The target was integration host factor subunit beta from Bacteroidota.

Target sequence: MKKLDIVNNITRKSEIKKNEVSQVVELFMNEIKAALIDGNSVFLRGFGSFTIKKRAKKKARNITKKTSVVVPAHMVPSFKVCKELRRKVSEKNPCQ

Starting minibinder sequence: PDVTVTGVSPATAAFIASFWNIILALIAADAGELNDKDVKKVIKKNFKTAKKAAKEIKKEKKQ

Here is the predicted structure of the unmutated complex.
């Protein structure tokens, strides 16, 4: 499902102009990005949470060059799916 | 609470919460838990709130 599909769904159900819906959807995505860039978290009920996690410094082997490379500690964005959604996915898609 | 956002302005929090309420209404409608009339009402109410909050966000970023 693409951004345009979400915009069309809201437009169809609401009589709100497509251009206005698109602007709000774009701003929503940009505000989540901005919050994460600023080191903040966003928690969305029924969906999950966007957070920032620290990745520890580690050595990695460069097999092509046969050398060790140091990967410095850094911050990465992370998304955690809420418990309810994980449960629904497992129930709908059982492993055989 | 449907949305919790840390370290952001009240306008940003209200915007994200209002838009997320629209998404939750769409999900409820697809699950048959909300009829078309109520979905439209929820979307229109929350969209109005989201637009108002978006204007406040824009003002804050220009200062």
């Amino acid at each position: 499902m693409k951004k345009l599909d979400i915009v069309n769904n809201i437009t169809r159900k609401s009589e709100i102009k497509k251009n206005e819906v698109s602007q709000v959807v774009e701003l929503f995505m940009n505000e989540i990005k901005a919050a994460l860039i600023d080191g903040n978290s966003v928690f969305l009920r029924g969906f999950g949470s966007f957070t920032i996690k620290k990745r520890a410094k580690k050595k990695a082997r460069n097999i092509t060059k046969k050398t060790s490379v140091v990967v410095p500690a850094h911050m990465v964005p992370s998304f955690k799916v809420c418990k309810e959604l994980r449960r629904k996915v497992s129930e709908k898609n059982p492993c055989q | 609470p449907d949305v919790t956002v840390t370290g952001v302005s009240p306008a940003t929090a209200a915007f994200i919460a209002s838009f997320w309420n629209i998404i939750l209404a769409l999900i409820a409608a697809d699950a048959g838990e909300l009829n078309d009339k109520d979905v439209k009402k929820v979307i229109k109410k929350n969209f109005k709130t989201a637009k108002k909050a978006a204007k406040e966000i824009k003002k804050e970023k220009k200062q």

All structures were predicted, and every binding outcome was computed from them rather than measured.

The first mutant, F19Y with K40R, was expected to reduce affinity sharply. In the starting design, the initial reference, F19 of helix 1 lay among target I10, V24, V25 and F28, while K40 of helix 2 formed a salt bridge with target E15. The mutant could not be placed reliably. A tyrosine hydroxyl may suit that nonpolar patch poorly, but neither substitution was tested alone.

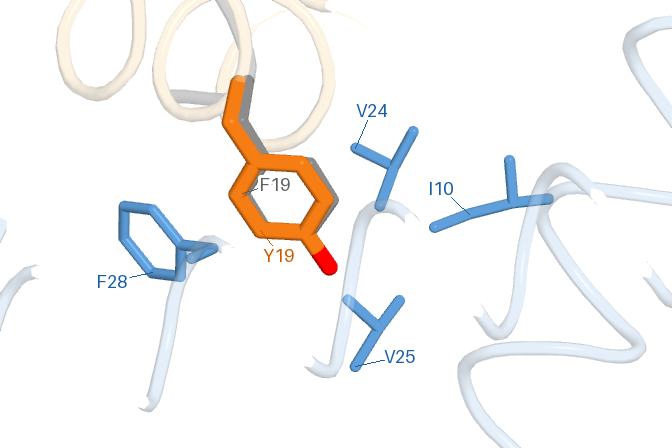
F19Y with target I10, V24, V25 and F28, showing the old side chain in gray, the new in orange and target residues in blue. Each close-up shows one of several predicted models, with close polar atoms joined by dashes; a bond that most other predictions lack is treated as absent in the text.

Pairing L24Q with F47Y was expected to reduce affinity. Binder L24, in helix 1, had only grazed target R45, whereas binder F47, in helix 2, had rested against target I16, E20, V21 and V24. Both substitutions added polarity, although no dependable model showed where the new groups went.

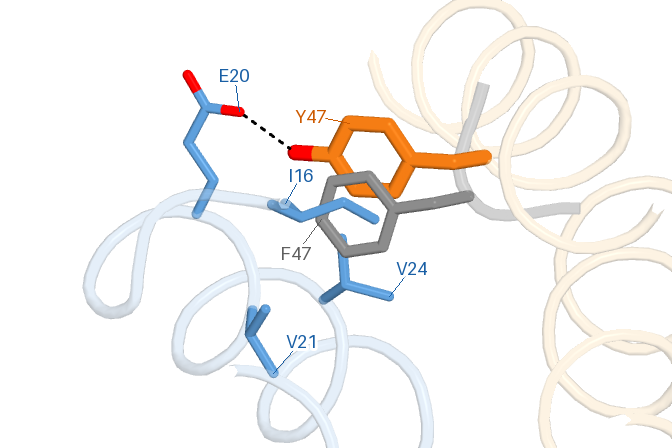
F47Y beside target I16, E20, V21 and V24.

Lower affinity was also predicted for F15A with F47Y. Binder F15, in helix 1, had covered target V24, L27 and F28, a surface that alanine is probably too small to span. The mutant's position was uncertain, leaving each substitution's share unknown.

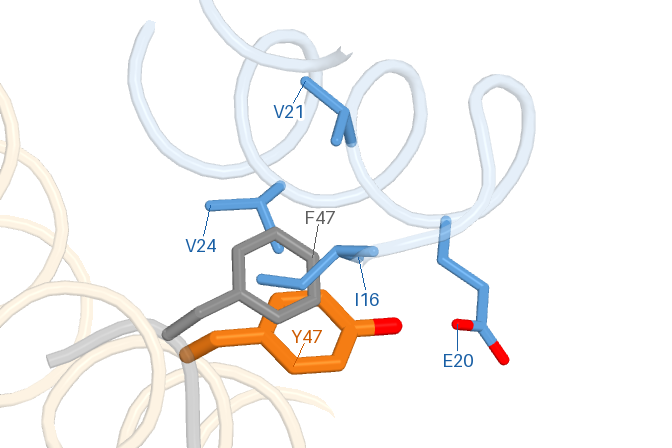
Target I16, E20, V21 and V24 around F47Y.

P1Y and I43F together were expected to reduce affinity greatly. The binder's terminal P1 had scarcely reached target R45, and I43 of helix 2 had leaned on target S14. A rigid ring at position 43 might crowd the interface, but there was no trustworthy pose to confirm this.

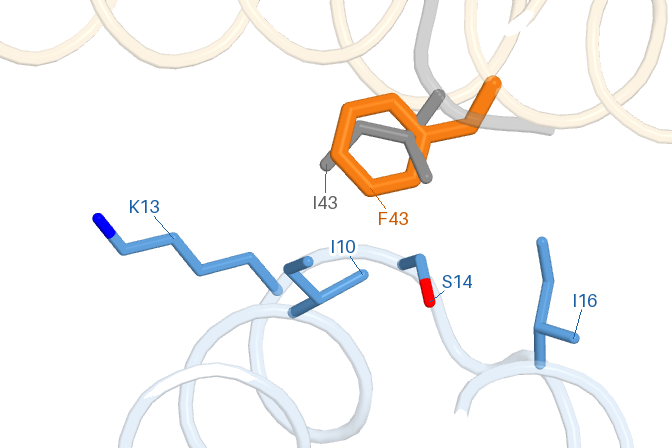
I43F with target I10, K13, S14 and I16.

The mutant carrying F15Y and I57L showed a steep fall in predicted affinity. One substitution added a hydroxyl to the ring facing target V24, L27 and F28; the other reshaped a helix 2 side chain touching target E31. Burying the hydroxyl was a plausible cost, though the new contacts could not be assigned.

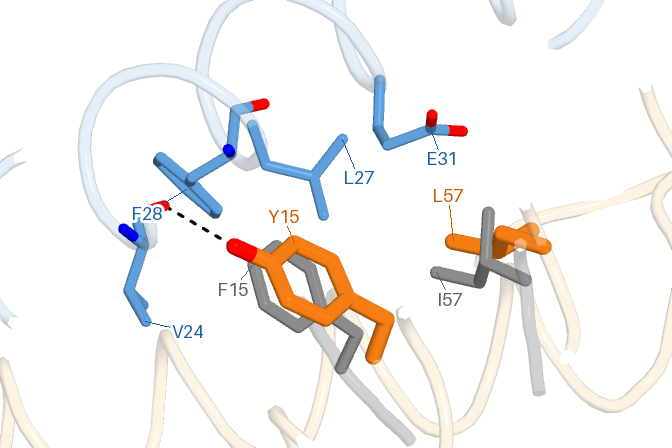
F15Y and I57L with target V24, L27, F28 and E31.

Combining I43H with F47Y was expected to reduce affinity severely. These positions lay a turn apart on helix 2, facing target S14 and the patch around target I16 and V21. No convincing complex emerged, perhaps because this face of the helix tolerated polar rings poorly.

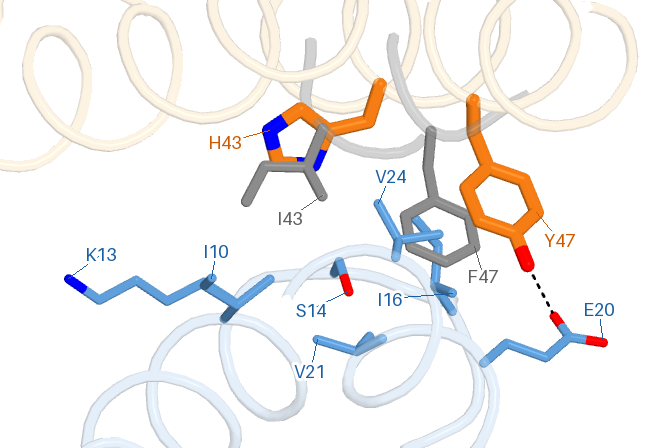
I43H and F47Y with target I10, K13, S14, I16, E20, V21 and V24.

D2E with L26V was expected to enhance affinity, and this mutant became the reference. In the binder's N-terminal loop, E2 gave up the backbone hydrogen bond and salt bridge that D2 had made with target R45. In helix 1, V26 kept contact with target K13 but left target I10. Meanwhile, binder A29 met target K13 and binder D30 hydrogen-bonded to target N9, suggesting that the shorter valine let this end of the helix settle closer.

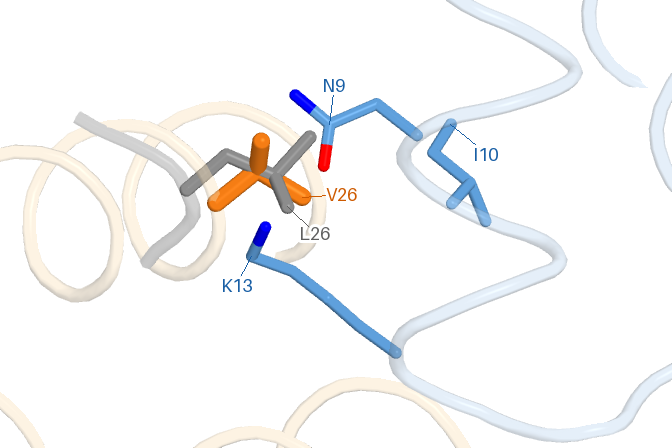
L26V beside target N9, I10 and K13.

On this new background, L24Q with the reversal V26L was expected to reduce affinity markedly. Binder Q24 gained a hydrogen bond to the backbone of target R45, and L26 again reached target I10. However, binder T12, W20 and A29 lost their respective contacts with target E31, F28 and K13. Local gains apparently failed to offset losses elsewhere.

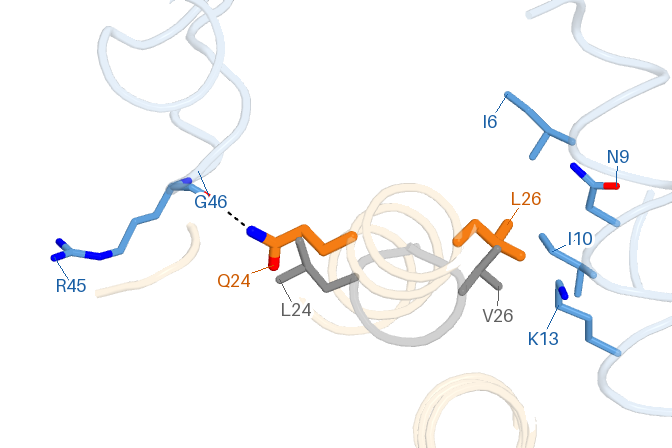
V26L and L24Q with target I6, N9, I10, K13, R45 and G46.

Predicted affinity declined with F15L and F47V. Binder L15 retained target L27 and F28 but exchanged V24 for E31, while V47 touched only target I16. Although binder A50 reached target V24, the binder's F19 lost target I10, and its W20 lost target F28 and a hydrogen bond to the R45 backbone. The smaller aliphatic side chains seemed to replace the rings only partly.

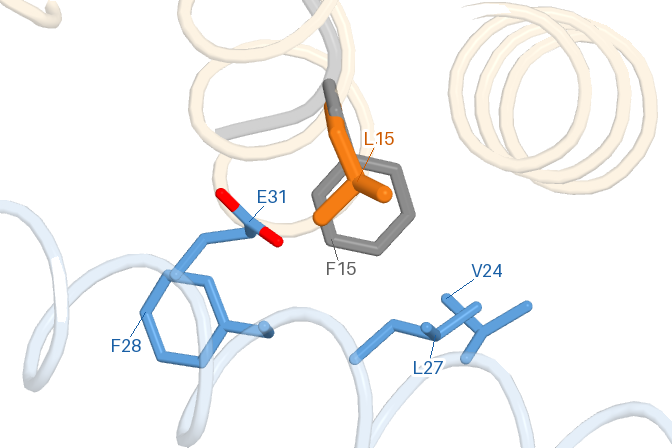
F15L with target V24, L27, F28 and E31.

The double truncation F15A and W20A was expected to reduce affinity. Binder W20, in helix 1, had nestled against target F28, L44 and F47 and hydrogen-bonded to the backbone of target R45. A20 hardly reached that patch, and A15 kept only target L27. Binder I16 picked up target I32, V42 and L44, which may have cushioned the loss.

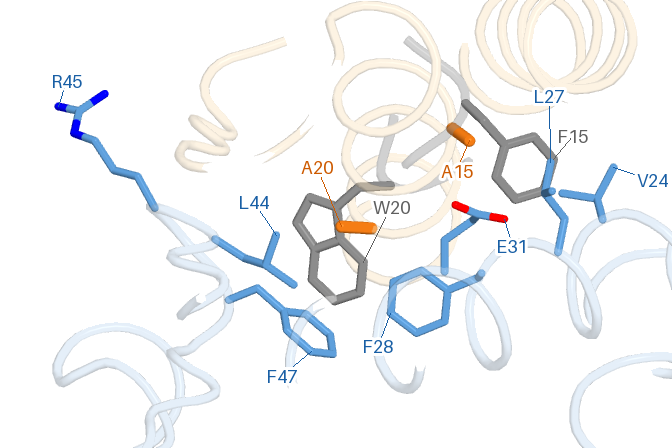
W20A and F15A with target V24, L27, F28, E31, L44, R45 and F47.

For F47L with I57R, a large reduction in affinity was expected. Helix 2 lost the ring that had spanned target I16, E20, V21 and V24, and acquired a positive charge near target E31. Arginine could in principle pair with that glutamate, but the complex was too uncertain to show it.

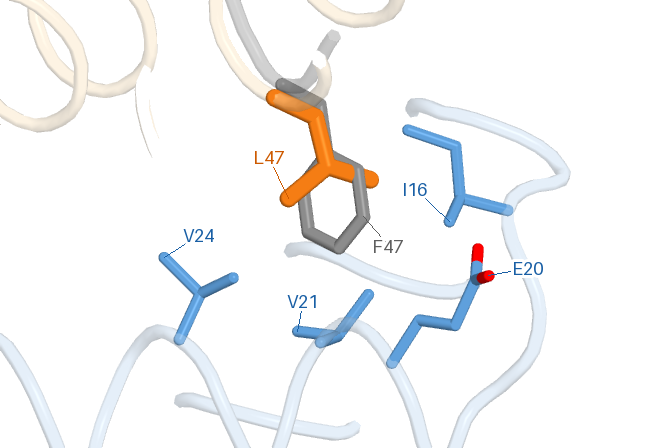
F47L beside target I16, E20, V21 and V24.

V26L with A54R was expected to reduce affinity substantially. Binder A54, in helix 2, had only brushed target L27; R54 lay against it and hydrogen-bonded to target Q23. L26 regained target I10, yet binder T12, A29 and D30 lost their links to target E31, K13 and N9, respectively. Both mutants restoring leucine thus lost the A29 contact, consistent with valine fitting better.

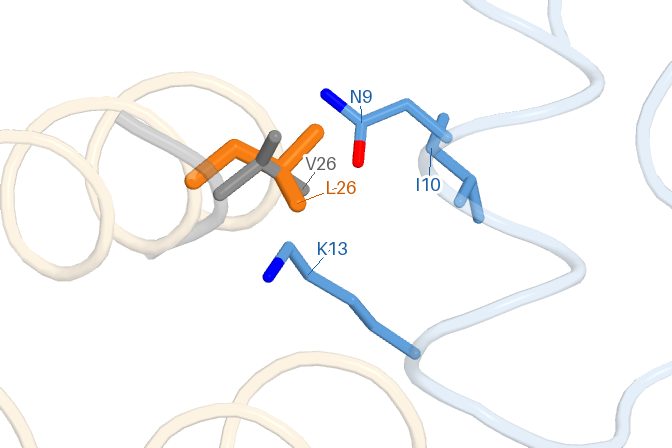
V26L with target N9, I10 and K13.

Introducing F15A and F19L lowered predicted affinity steeply. Binder A15 held only target L27, while L19 kept target V24 and F28 and gained L27 but lost I10 and V25. Binder W20 also lost its hydrogen bond. New contacts from binder I16, I23 and V26 apparently could not replace the neighboring rings.

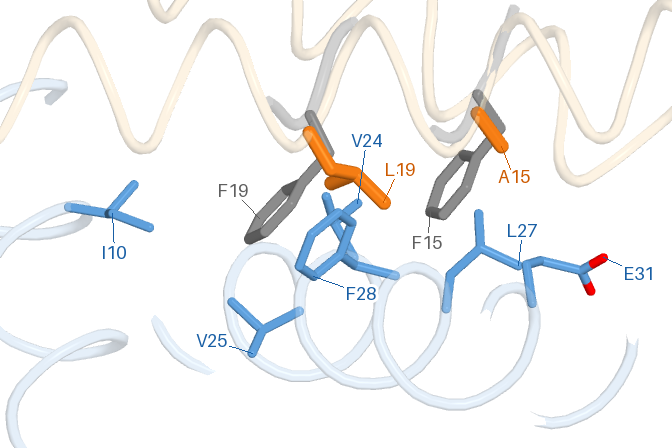
F19L and F15A with target I10, V24, V25, L27, F28 and E31.

F19Y with F47M was expected to reduce affinity strongly. Both binder phenylalanines had touched target V24, from different helices, and the mutant had no reliable placement. This echoed the earlier F19Y result, although replacing a flat ring with flexible methionine may also have mattered.

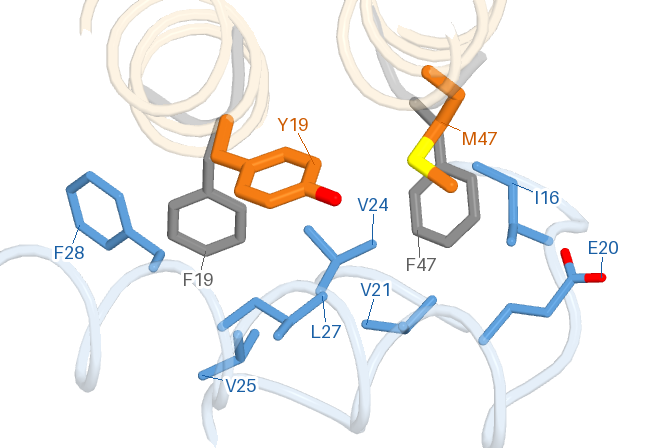
F19Y and F47M with target I16, E20, V21, V24, V25, L27 and F28.

With E2Q and K51P, expected affinity dropped far below that of the reference. Binder E2 had made only glancing contact with target F43 and R45, but K51 had formed a salt bridge with target E20. Proline removed that charge and probably distorted helix 2, though the mutant's binding mode remained unresolved.

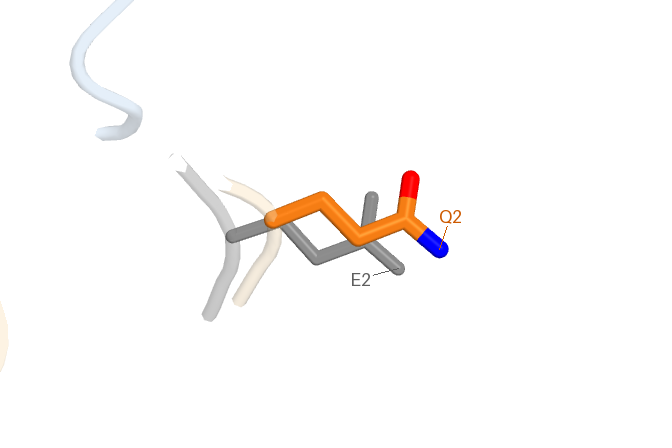
E2Q, with no target residue near enough to be drawn.

F15W with D30L was expected to reduce affinity heavily. Tryptophan may have been too bulky for the site on target V24, L27 and F28. Leucine, in turn, could reproduce neither the hydrogen bond from binder D30 to target N9 nor its salt bridge with target K13. No credible pose distinguished these explanations.

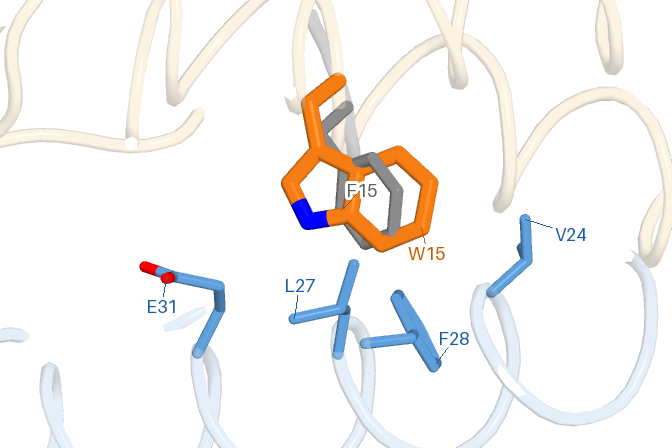
F15W beside target V24, L27, F28 and E31.

T4I with L24D was expected to enhance affinity greatly, and both substitutions were carried into the reference. In the binder's loop, I4 preserved threonine's backbone hydrogen bond and packing with target F43. D24 turned a marginal contact into a salt bridge with target R45, which also gained packing from binder W20 and a hydrogen bond from binder N21. Binder I16 reached target I32, while binder V3, G7 and T12 lost contacts. Charge pairing may have held the arginine in place, but isoleucine could also have contributed.

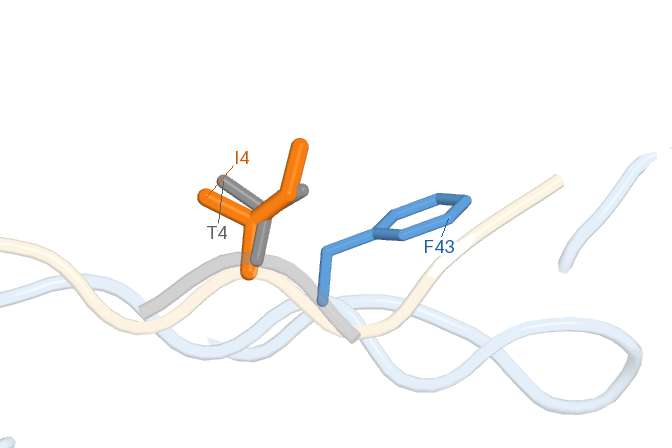
T4I beside target F43.

Next, V8W with D24N was expected to reduce affinity sharply. In the loop, W8 reached target I32, A35 and V42, where valine had made little contact. However, neutral N24 lost the salt bridge with target R45, binder V5 left target V42, and binder T6 lost its hydrogen bonding to target S41. The missing charge, a displaced loop or both could have been responsible.

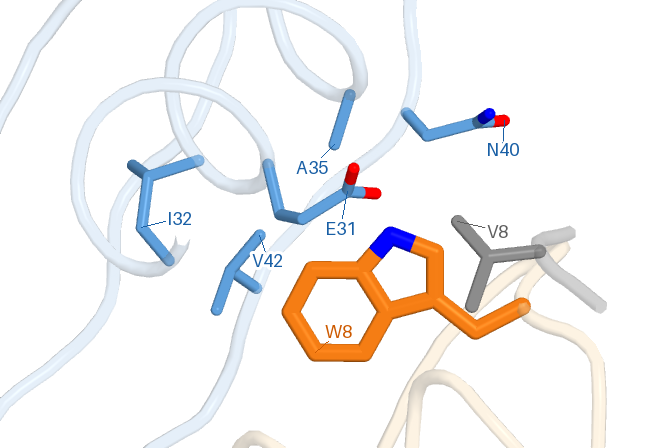
V8W with target E31, I32, A35, N40 and V42.

G7Q with I57R brought a large decrease in predicted affinity. Loop residue Q7, like glycine, merely skimmed target N40, while R57 added a salt bridge with target E31. Binder V8 and F15 gained contacts, but binder I16 lost target F28 and I32, and F19 lost target I10. The added ion pair seemed a poor exchange for nonpolar packing.

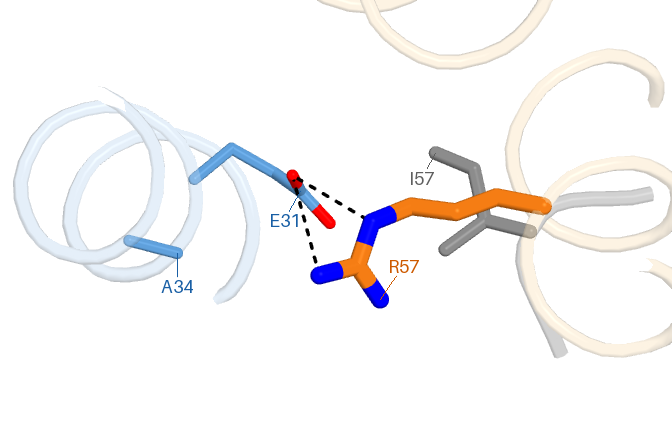
I57R with target E31 and A34.

The best design overall therefore carried D2E, T4I, L24D and L26V, which together were expected to enhance affinity greatly over the start.

Final sequence: PEVIVTGVSPATAAFIASFWNIIDAVIAADAGELNDKDVKKVIKKNFKTAKKAAKEIKKEKKQ

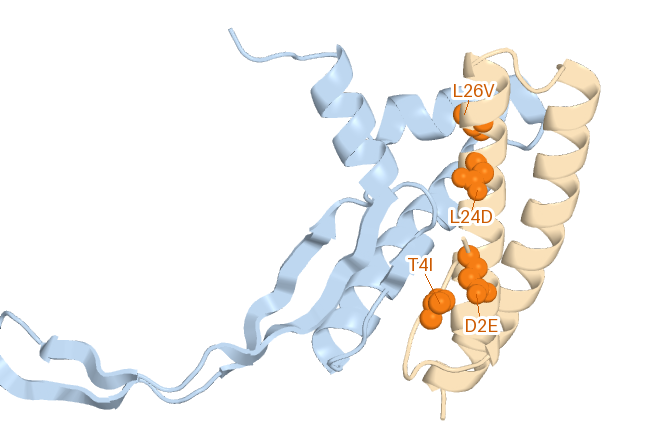
The final complex, with the target in pale blue, the binder in pale orange and side chains differing from the start as orange spheres.

For this target, the predictions favored an aromatic center: binder F15, F19 and F47 on the nonpolar surface around target V24, and binder W20 against target F28, L44, R45 and F47. Every mutant that shrank, enlarged or hydroxylated these rings had lower predicted affinity, although substitutions always came in pairs. Beside this center, the favored binder used the backbones of I4 and T6 to hydrogen-bond with target F43 and S41, and placed compact V26 and A29, along with aliphatic I43, against target K13.

At the edges, the predictions favored complementary charges: binder D24 and D30 opposite target R45 and K13, and binder K40, K51 and K61 opposite target E15, E20 and E31. They argued against leucine at binder position 26, a neutral amide at 24, rings at 43, arginine at 57 and proline within helix 2, and against larger side chains whose new contacts came at the expense of existing packing or backbone hydrogen bonds.